Biochemist: The target is an HPt domain-containing protein from Sphingosinicella, possibly just one domain of it, and the binder is a nanobody.

Target sequence: MIDEDFESLHQELSDKLEDIQLLLLAGSHAEVRRQLHSLKGLAKAFGFSDFAAEVHAAEETLANVTTLQPRIDRMFRLLDAA

Starting nanobody: QVQLVESGGALVQPGGSLRLSCAASGFISELGSSRWYRQAPGKEREWVAGIRVVGGTAKYEDSVKGRFTISRDDARNTVYLQMNSLKPEDTAVYYCAKRRIFLPGPDNLYWGQGTQVTVSS

In silico complex, binder last:
């Protein structure tokens, strides 16, 4: 029950991060920005502090979209470690 | 409109192997991560494995780690589940599911019809 809720919340974060990755590859930078903001809110609501901090850092670097990929990679690694 | 078709389910002995396939057709450009679920008689459907469309990170439920491998062939729009060292408790209907990307709302998965895997002497 609790493990199933955790897996559902983890999957939701993973799905949203995958959407962001696909938006970045498609060049949809304004939507990347919007979805990063949404992802941060979701991560904070579920208490994934290290992940939420990385999402926040990604928002801070949005003026330089070409450096965003390493942060997305770190976000995936943080989800995989959880 | 997307169609997912599972195949490869069979009756096998304990310790045996099977490879399940999930072929996608239709608006496949709108599909994200792929997942395998299974449902044993009288039990709720449970997540088994998943793989992202980008990065290719595979994830597994604990009881299948080291025995099952999820992979994909993007050219054929097909996802596989290689199942080794099968046990009677792996007996279930196996379902392929694929996420609909960019779709708001609570139900963002397409599902296949399922394929029966039976592990029995």
């Amino acid at each position: 029950m609790i493990d199933e809720d955790f897996e559902s919340l983890h999957q939701e974060l993973s799905d949203k991060l995958e959407d962001i990755q696909l938006l970045l590859l498609a060049g949809s930078h304004a939507e990347v920005r919007r979805q990063l903001h949404s992802l941060k809110g979701l991560a904070k609501a579920f208490g994934f502090s290290d992940f939420a901090a990385e999402v926040h850092a990604a928002e801070e670097t949005l003026a330089n979209v070409t450096t965003l990929q390493p942060r997305i990679d770190r976000m995936f690694r943080l989800l995989d470690a959880a | 409109q997307v169609q997912l078709v599972e195949s490869g389910g069979a009756l096998v002995q304990p310790g045996g192997s099977l490879r399940l396939s999930c072929a996608a057709s239709g608006f496949i450009s709108e599909l994200g991560s792929s997942r395998w679920y299974r449902q044993a008689p009288g039990k709720e459907r449970e997540w088994v494995a998943g793989i992202r469309v980008v990065g290719g990170t595979a994830k597994y439920e604990d009881s299948v780690k080291g025995r099952f491998t999820i992979s994909r062939d993007d050219a054929r729009n097909t996802v596989y589940l290689q199942m080794n060292s099968l046990k009677p408790e792996d007996t279930a209907v196996y379902y392929c599911a694929k996420r609909r990307i960019f779709l708001p709302g609570p139900d963002n998965l397409y599902w296949g019809q399922g394929t029966q895997v039976t592990v029995s002497s």

Where is the site?

Structural biologist: It is a mostly helical surface, where target acids D15, E18, D19 and D80 lie alongside hydrophobic L22, L23 and F76. All three nanobody binding loops, CDR1 to CDR3, reach it. Numbering is sequential along each chain, without an antibody scheme. Every structure and binding effect here is computed, not measured.

Biochemist: Should I to T at position 28, together with V to I at position 53, be avoided in the nanobody?

Structural biologist: No, the pair boosts predicted binding, so this mutant becomes the reference, the design we build on and compare against. Position 28 in CDR1 has no stable contact either way. In CDR2, I53 keeps the backbone hydrogen bond to target E18, and its larger side chain now rests against target E18 and L22. Elsewhere, binder V54 meets target E18, and binder R35 and F102 gain hydrogen bonds to target Q11 and D19, respectively, while binder K59 loses one to target H10. Better packing may help, but neither replacement is tested alone.

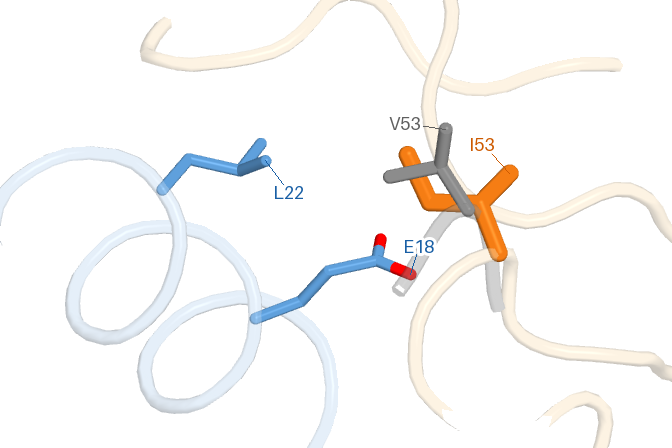
V to I at position 53 beside target E18 and L22, with the old side chain gray, the new one orange and target residues blue. Here and below, any dashes link polar atoms that lie close in one sampled model; the discussion ignores those that don't recur across predictions.

Biochemist: Does the mutant with L to I at position 103 hold the target more tightly?

Structural biologist: Seemingly yes; predicted binding improves, and it becomes the reference. Both side chains only graze target D19 from CDR3, and binder R99 loses a hydrogen bond to the backbone of target D15. The contacts don't explain the gain.

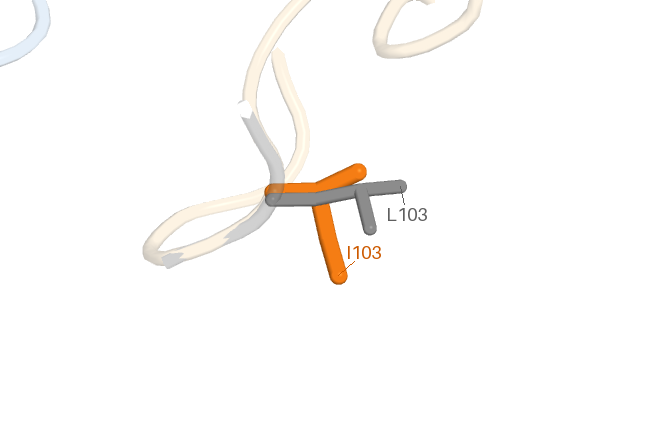
L to I at position 103, with no target residue near enough to draw.

Biochemist: What would you expect from S to H at position 33 plus F to L at position 102?

Structural biologist: Probably much weaker binding. In the reference, the backbone of CDR1 residue S33 hydrogen-bonds to target E18, while F102 in CDR3 lies against target D19, L22 and L23. The mutant cannot be placed reliably, so its contacts are unknown, and either replacement could be responsible.

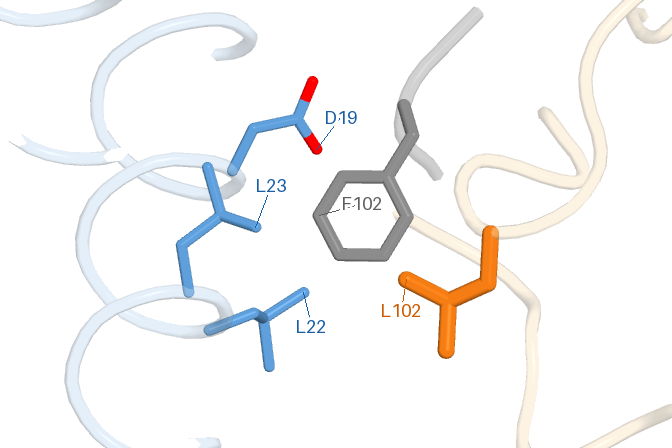
F to L at position 102, overlaid on the reference pose beside target D19, L22 and L23.

Biochemist: Should F to N at position 102 be avoided?

Structural biologist: Yes, predicted binding drops sharply. N102 keeps the backbone hydrogen bond to target D19 but loses the ring's packing. The nanobody shifts and, despite new hydrogen bonds elsewhere, its I53 leaves target L22 and its R99 loses a salt bridge to target E18. A small polar amide is probably a poor cover for the target's leucines.

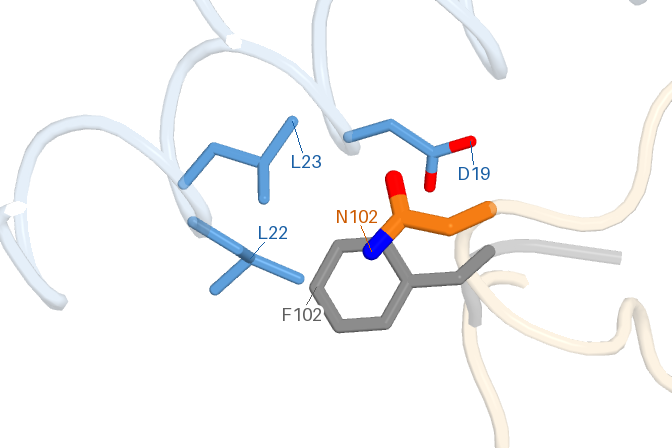
F to N at position 102, with target D19, L22 and L23.

Biochemist: Does R to L at position 35 tighten the hold?

Structural biologist: Seemingly not; the modelled grip loosens greatly. R35 in CDR1 hydrogen-bonds to target Q11 and forms a salt bridge, a pairing of opposite charges, with target D15. Leucine's side chain can do neither, which may be why no dependable arrangement emerges.

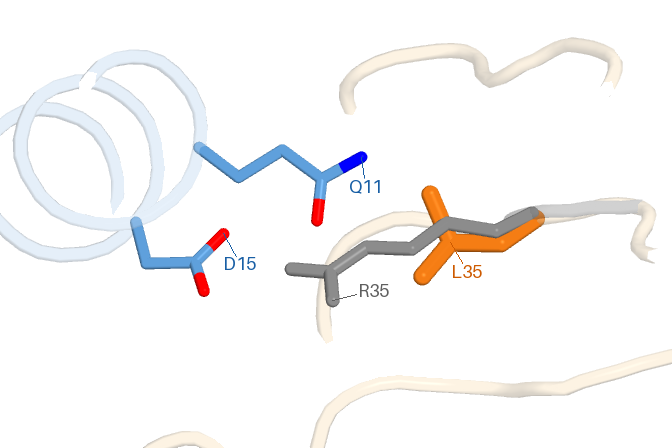
R to L at position 35, overlaid on the reference pose beside target Q11 and D15.

Biochemist: What would V to L at position 54 and T to R at position 57 do together?

Structural biologist: I expect them to weaken binding. Both sit in CDR2. L54 still touches target Q21 but trades target E18 for L22. R57 forms a salt bridge with target D80, where threonine makes a hydrogen bond. Their effects can't be separated, but an added salt bridge evidently doesn't guarantee improvement.

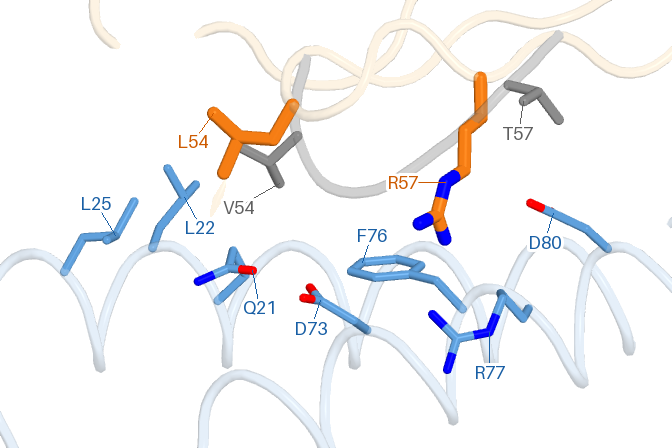
V to L at position 54 and T to R at position 57, with target residues including Q21, L22 and D80.

Biochemist: Should R to H at position 35 be avoided?

Structural biologist: Yes, computed binding falls steeply, and the mutant's placement is uncertain. Histidine can hydrogen-bond, but it is shorter than arginine and mostly uncharged. Like leucine, it probably cannot replace the salt bridge to target D15.

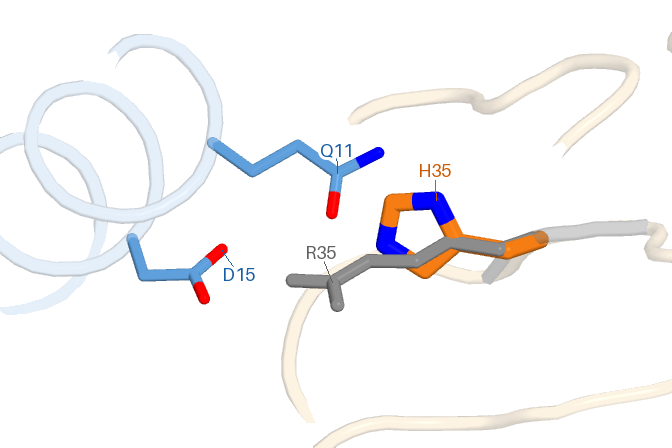
R to H at position 35, overlaid on the reference pose beside target Q11 and D15.

Biochemist: Does the mutant with R to K at position 99 hold on more tightly?

Structural biologist: Seemingly not; its predicted grip loosens. From CDR3, R99 forms salt bridges with target D15, E18 and D19. K99 still touches D15 but bridges only to D19, and binder R52 loses its hydrogen bond to target S14. Arginine's broad charged group probably spans this acidic cluster better than lysine's compact tip.

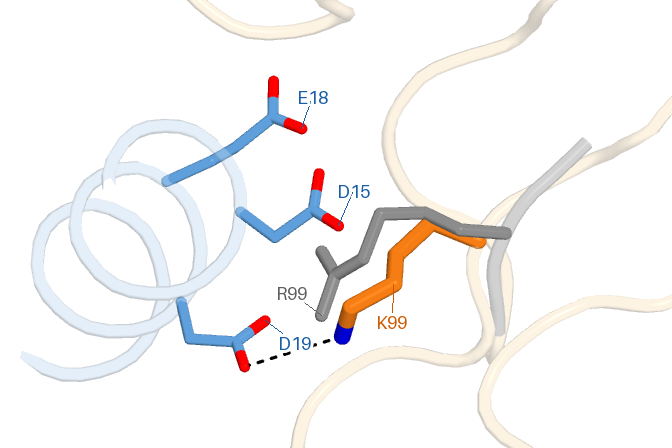
R to K at position 99, with target D15, E18 and D19.

Biochemist: What do you expect R to F at position 52 to do, if anything?

Structural biologist: Probably weaken binding greatly, by the prediction. R52 in CDR2 hydrogen-bonds to target S14, lies against target E18 and F76, and pairs with target D80. Phenylalanine offers packing surface without the polar chemistry, and the mutant has no trustworthy placement.

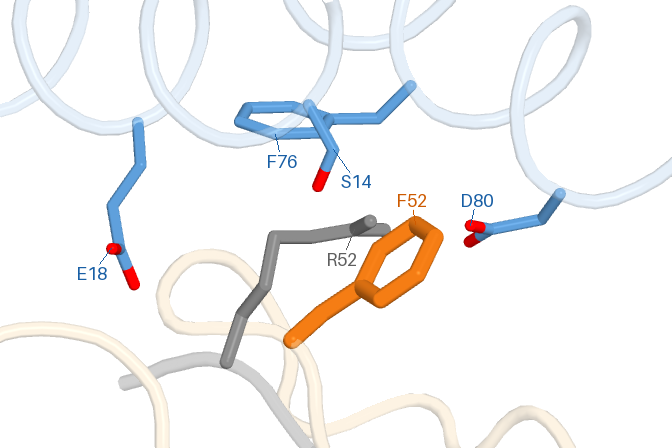
R to F at position 52, overlaid on the reference pose beside target S14, E18, F76 and D80.

Biochemist: Should G to N at position 32 with S to F at position 33 be avoided?

Structural biologist: Yes, predicted binding drops a long way. Both small CDR1 residues sit by target E18, G32 brushing it and S33 bonding through its backbone. Larger side chains may crowd that spot, but the mutant's geometry is unreliable and neither replacement is isolated.

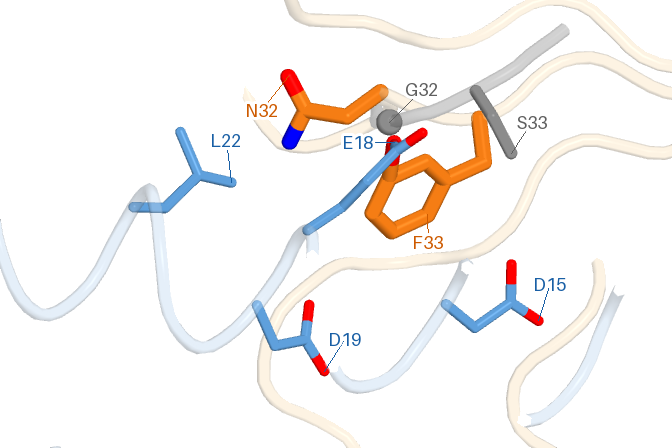
G to N at position 32 and S to F at position 33, with target D15, E18, D19 and L22.

Biochemist: Does A to P at position 58 give a tighter hold?

Structural biologist: Seemingly yes; computed binding improves, making this the reference. Neither residue has a lasting target contact, and binder I53 stops packing against target E18, so the contacts offer no explanation. Proline restricts the backbone and might steady CDR2, but that is conjecture.

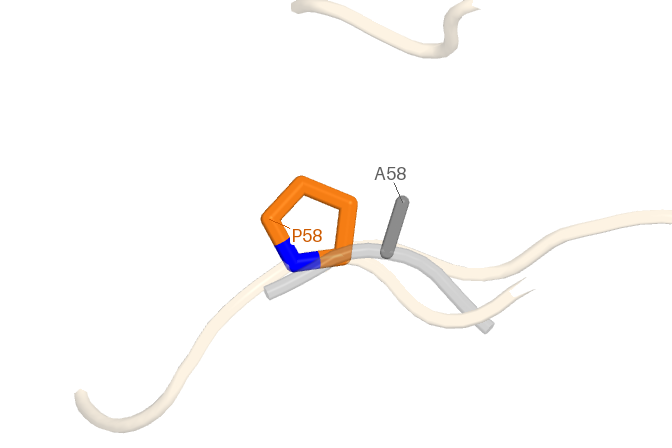
A to P at position 58, with no target residue near enough to draw.

Biochemist: How would R to K at position 52 plus I to V at position 101 affect binding?

Structural biologist: The prediction is much weaker binding. K52 still touches target F76 but loses target S14, E18 and D80, and binder K59 leaves target H10. In CDR3, V101 meets target L22 as isoleucine does. The lost contacts make position 52 the suspect, though the pair cannot establish that.

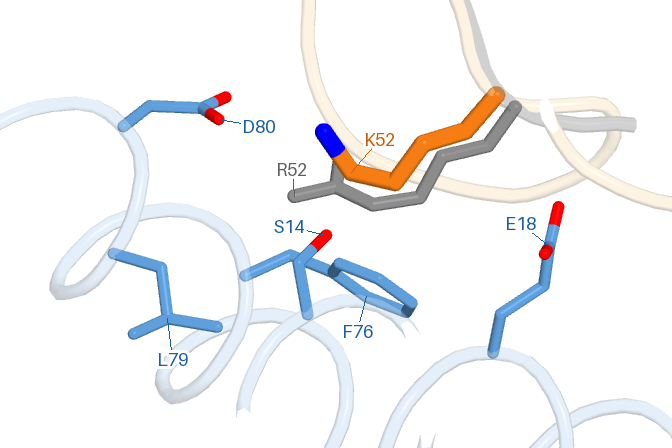
R to K at position 52, with target S14, E18, F76, L79 and D80.

Biochemist: Should R to Y at position 52 be avoided?

Structural biologist: Yes, modelled binding drops heavily. Tyrosine preserves the hydrogen bond to target S14 and the packing against target E18 and F76. However, the salt bridge to target D80 disappears, and binder V54 loses touch with target E18. This suggests that filling the space and hydrogen-bonding are not enough.

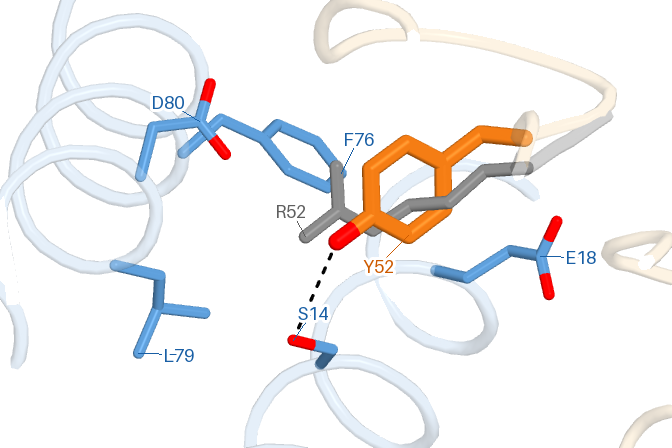
R to Y at position 52, with target S14, E18, F76, L79 and D80.

Biochemist: Does the mutant with V to Q at position 54 and N to R at position 108 hold more tightly?

Structural biologist: Seemingly not; its predicted grip is far looser. V54 nestles against target E18, Q21 and L22, whereas the longer, polar Q54 meets target Q21 and L25. Binder R52 also loses target E18. In CDR3, R108 turns a glancing contact with target D15 into a salt bridge. Lost packing may outweigh that bridge, although either replacement could be harmful.

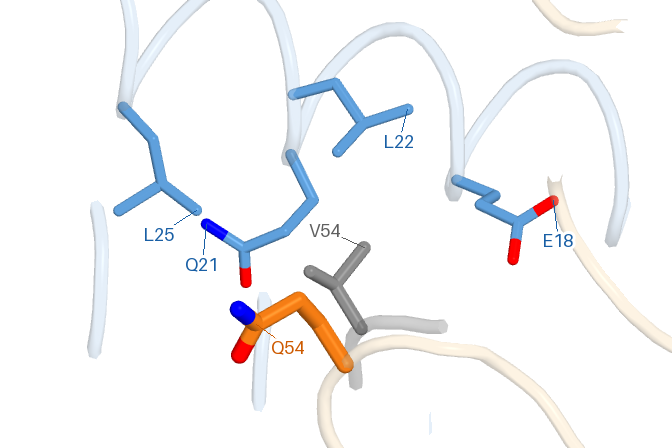
V to Q at position 54, with target E18, Q21, L22 and L25.

Biochemist: What would you expect from V to N at position 54?

Structural biologist: Probably far weaker binding, and the prediction offers no reliable placement. Asparagine puts a polar amide where valine's branched hydrocarbon meets target L22 and its neighbors. With the leucine and glutamine mutants, this suggests that both compact shape and hydrophobicity matter, though only asparagine is tested alone.

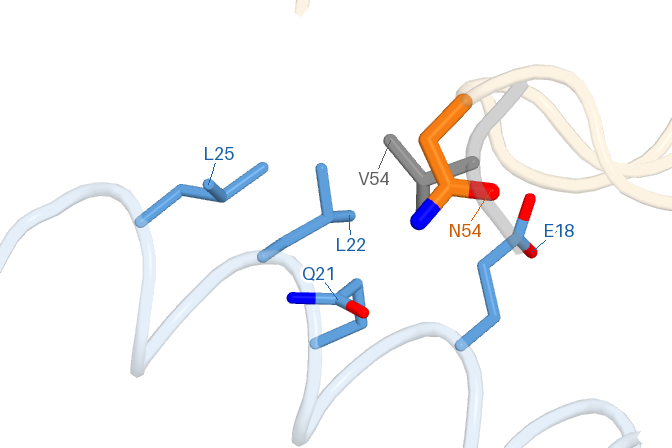
V to N at position 54, overlaid on the reference pose beside target E18, Q21, L22 and L25.

Biochemist: Should R to E at position 52 be avoided?

Structural biologist: Yes, predicted binding falls sharply. E52 keeps contact with target S14 and E18 but loses target F76 and D80. Binder K59 now pairs with D80, without rescuing the mutant. A negative charge near the target's acids is probably unfavorable.

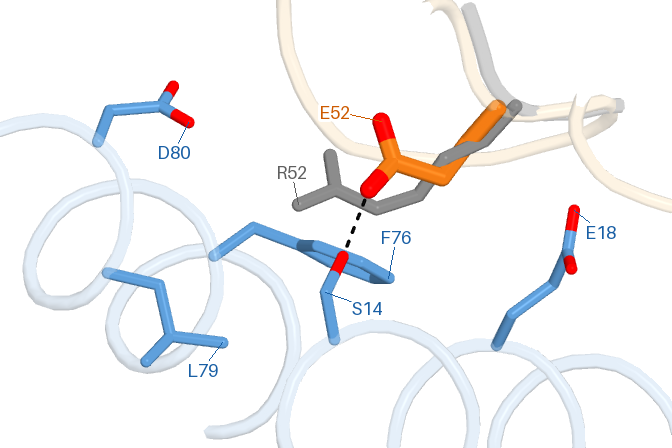
R to E at position 52, with target S14, E18, F76, L79 and D80.

Biochemist: Does R to H at position 52 tighten the hold?

Structural biologist: Seemingly not; the computed grip loosens, though less than in the other mutants at this position. H52 hydrogen-bonds to target S14 and touches target E18 and F76, but lacks the bridge to target D80, which may account for the loss. Tyrosine makes the same contacts, so they don't explain why histidine costs less.

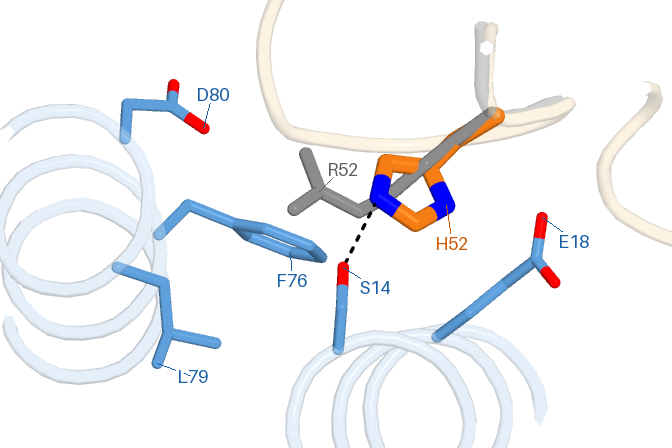
R to H at position 52, with target S14, E18, F76, L79 and D80.

Biochemist: What would R to E at position 35 and R to N at position 99 do together?

Structural biologist: I expect them to weaken binding greatly, and no convincing complex emerges. The pair removes the arginines that bridge to target D15, E18 and D19 and adds an acid. Lost attraction and new repulsion are plausible causes, with each replacement's share unknown.

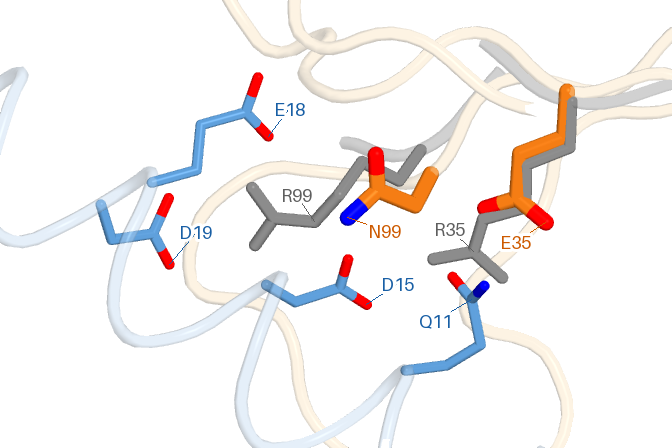
R to E at position 35 and R to N at position 99, overlaid on the reference pose beside target Q11, D15, E18 and D19.

Biochemist: Should G to W at position 55 with K to S at position 59 be avoided?

Structural biologist: Yes, predicted binding drops steeply. In CDR2, G55 skims target F76, and the bulky W55 manages only glancing contacts with target Q21, Q69, D73 and F76. S59 gives up lysine's packing against target H10 and D80. Binder R52, I53 and V54 lose contacts too, suggesting that the pair unsettles the loop.

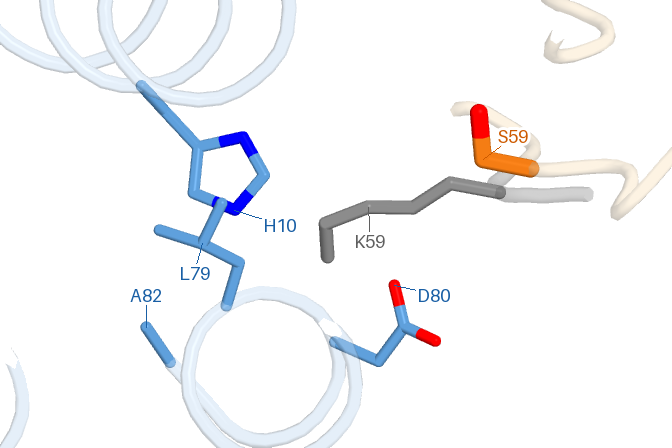
K to S at position 59, with target H10, L79, D80 and A82.

Biochemist: Which design comes out best overall?

Structural biologist: The one carrying I to T at position 28, V to I at position 53, A to P at position 58 and L to I at position 103. Its predicted binding is far better than the starting nanobody's, with moderate confidence in the interface.

Its sequence: QVQLVESGGALVQPGGSLRLSCAASGFTSELGSSRWYRQAPGKEREWVAGIRIVGGTPKYEDSVKGRFTISRDDARNTVYLQMNSLKPEDTAVYYCAKRRIFIPGPDNLYWGQGTQVTVSS

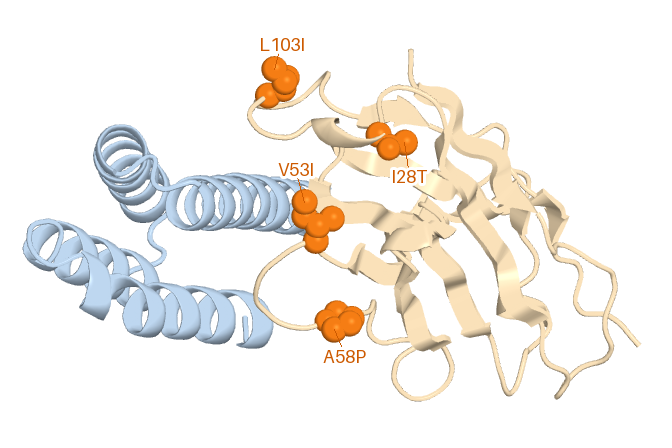
The final complex, with the target pale blue, the binder pale orange and side chains that differ from the start as orange spheres.

Biochemist: What does this target want from a binder?

Structural biologist: The predictions favor arginines facing its acids: binder R35 at target D15, binder R99 across target D15, E18 and D19, and binder R52 at target D80. They also favor hydrophobic cover around target L22 and L23, from binder I53, a compact V54, I101 and an aromatic F102. Binder P58 and I103 each help, for reasons the contacts leave open.

They disfavor replacing those arginines, even with lysine at position 99, and putting polar asparagine at position 54 or 102. More tentatively, because the evidence comes from paired replacements, they favor keeping binder positions 32, 33 and 55 small, retaining K59, and not giving up existing packing for an extra salt bridge.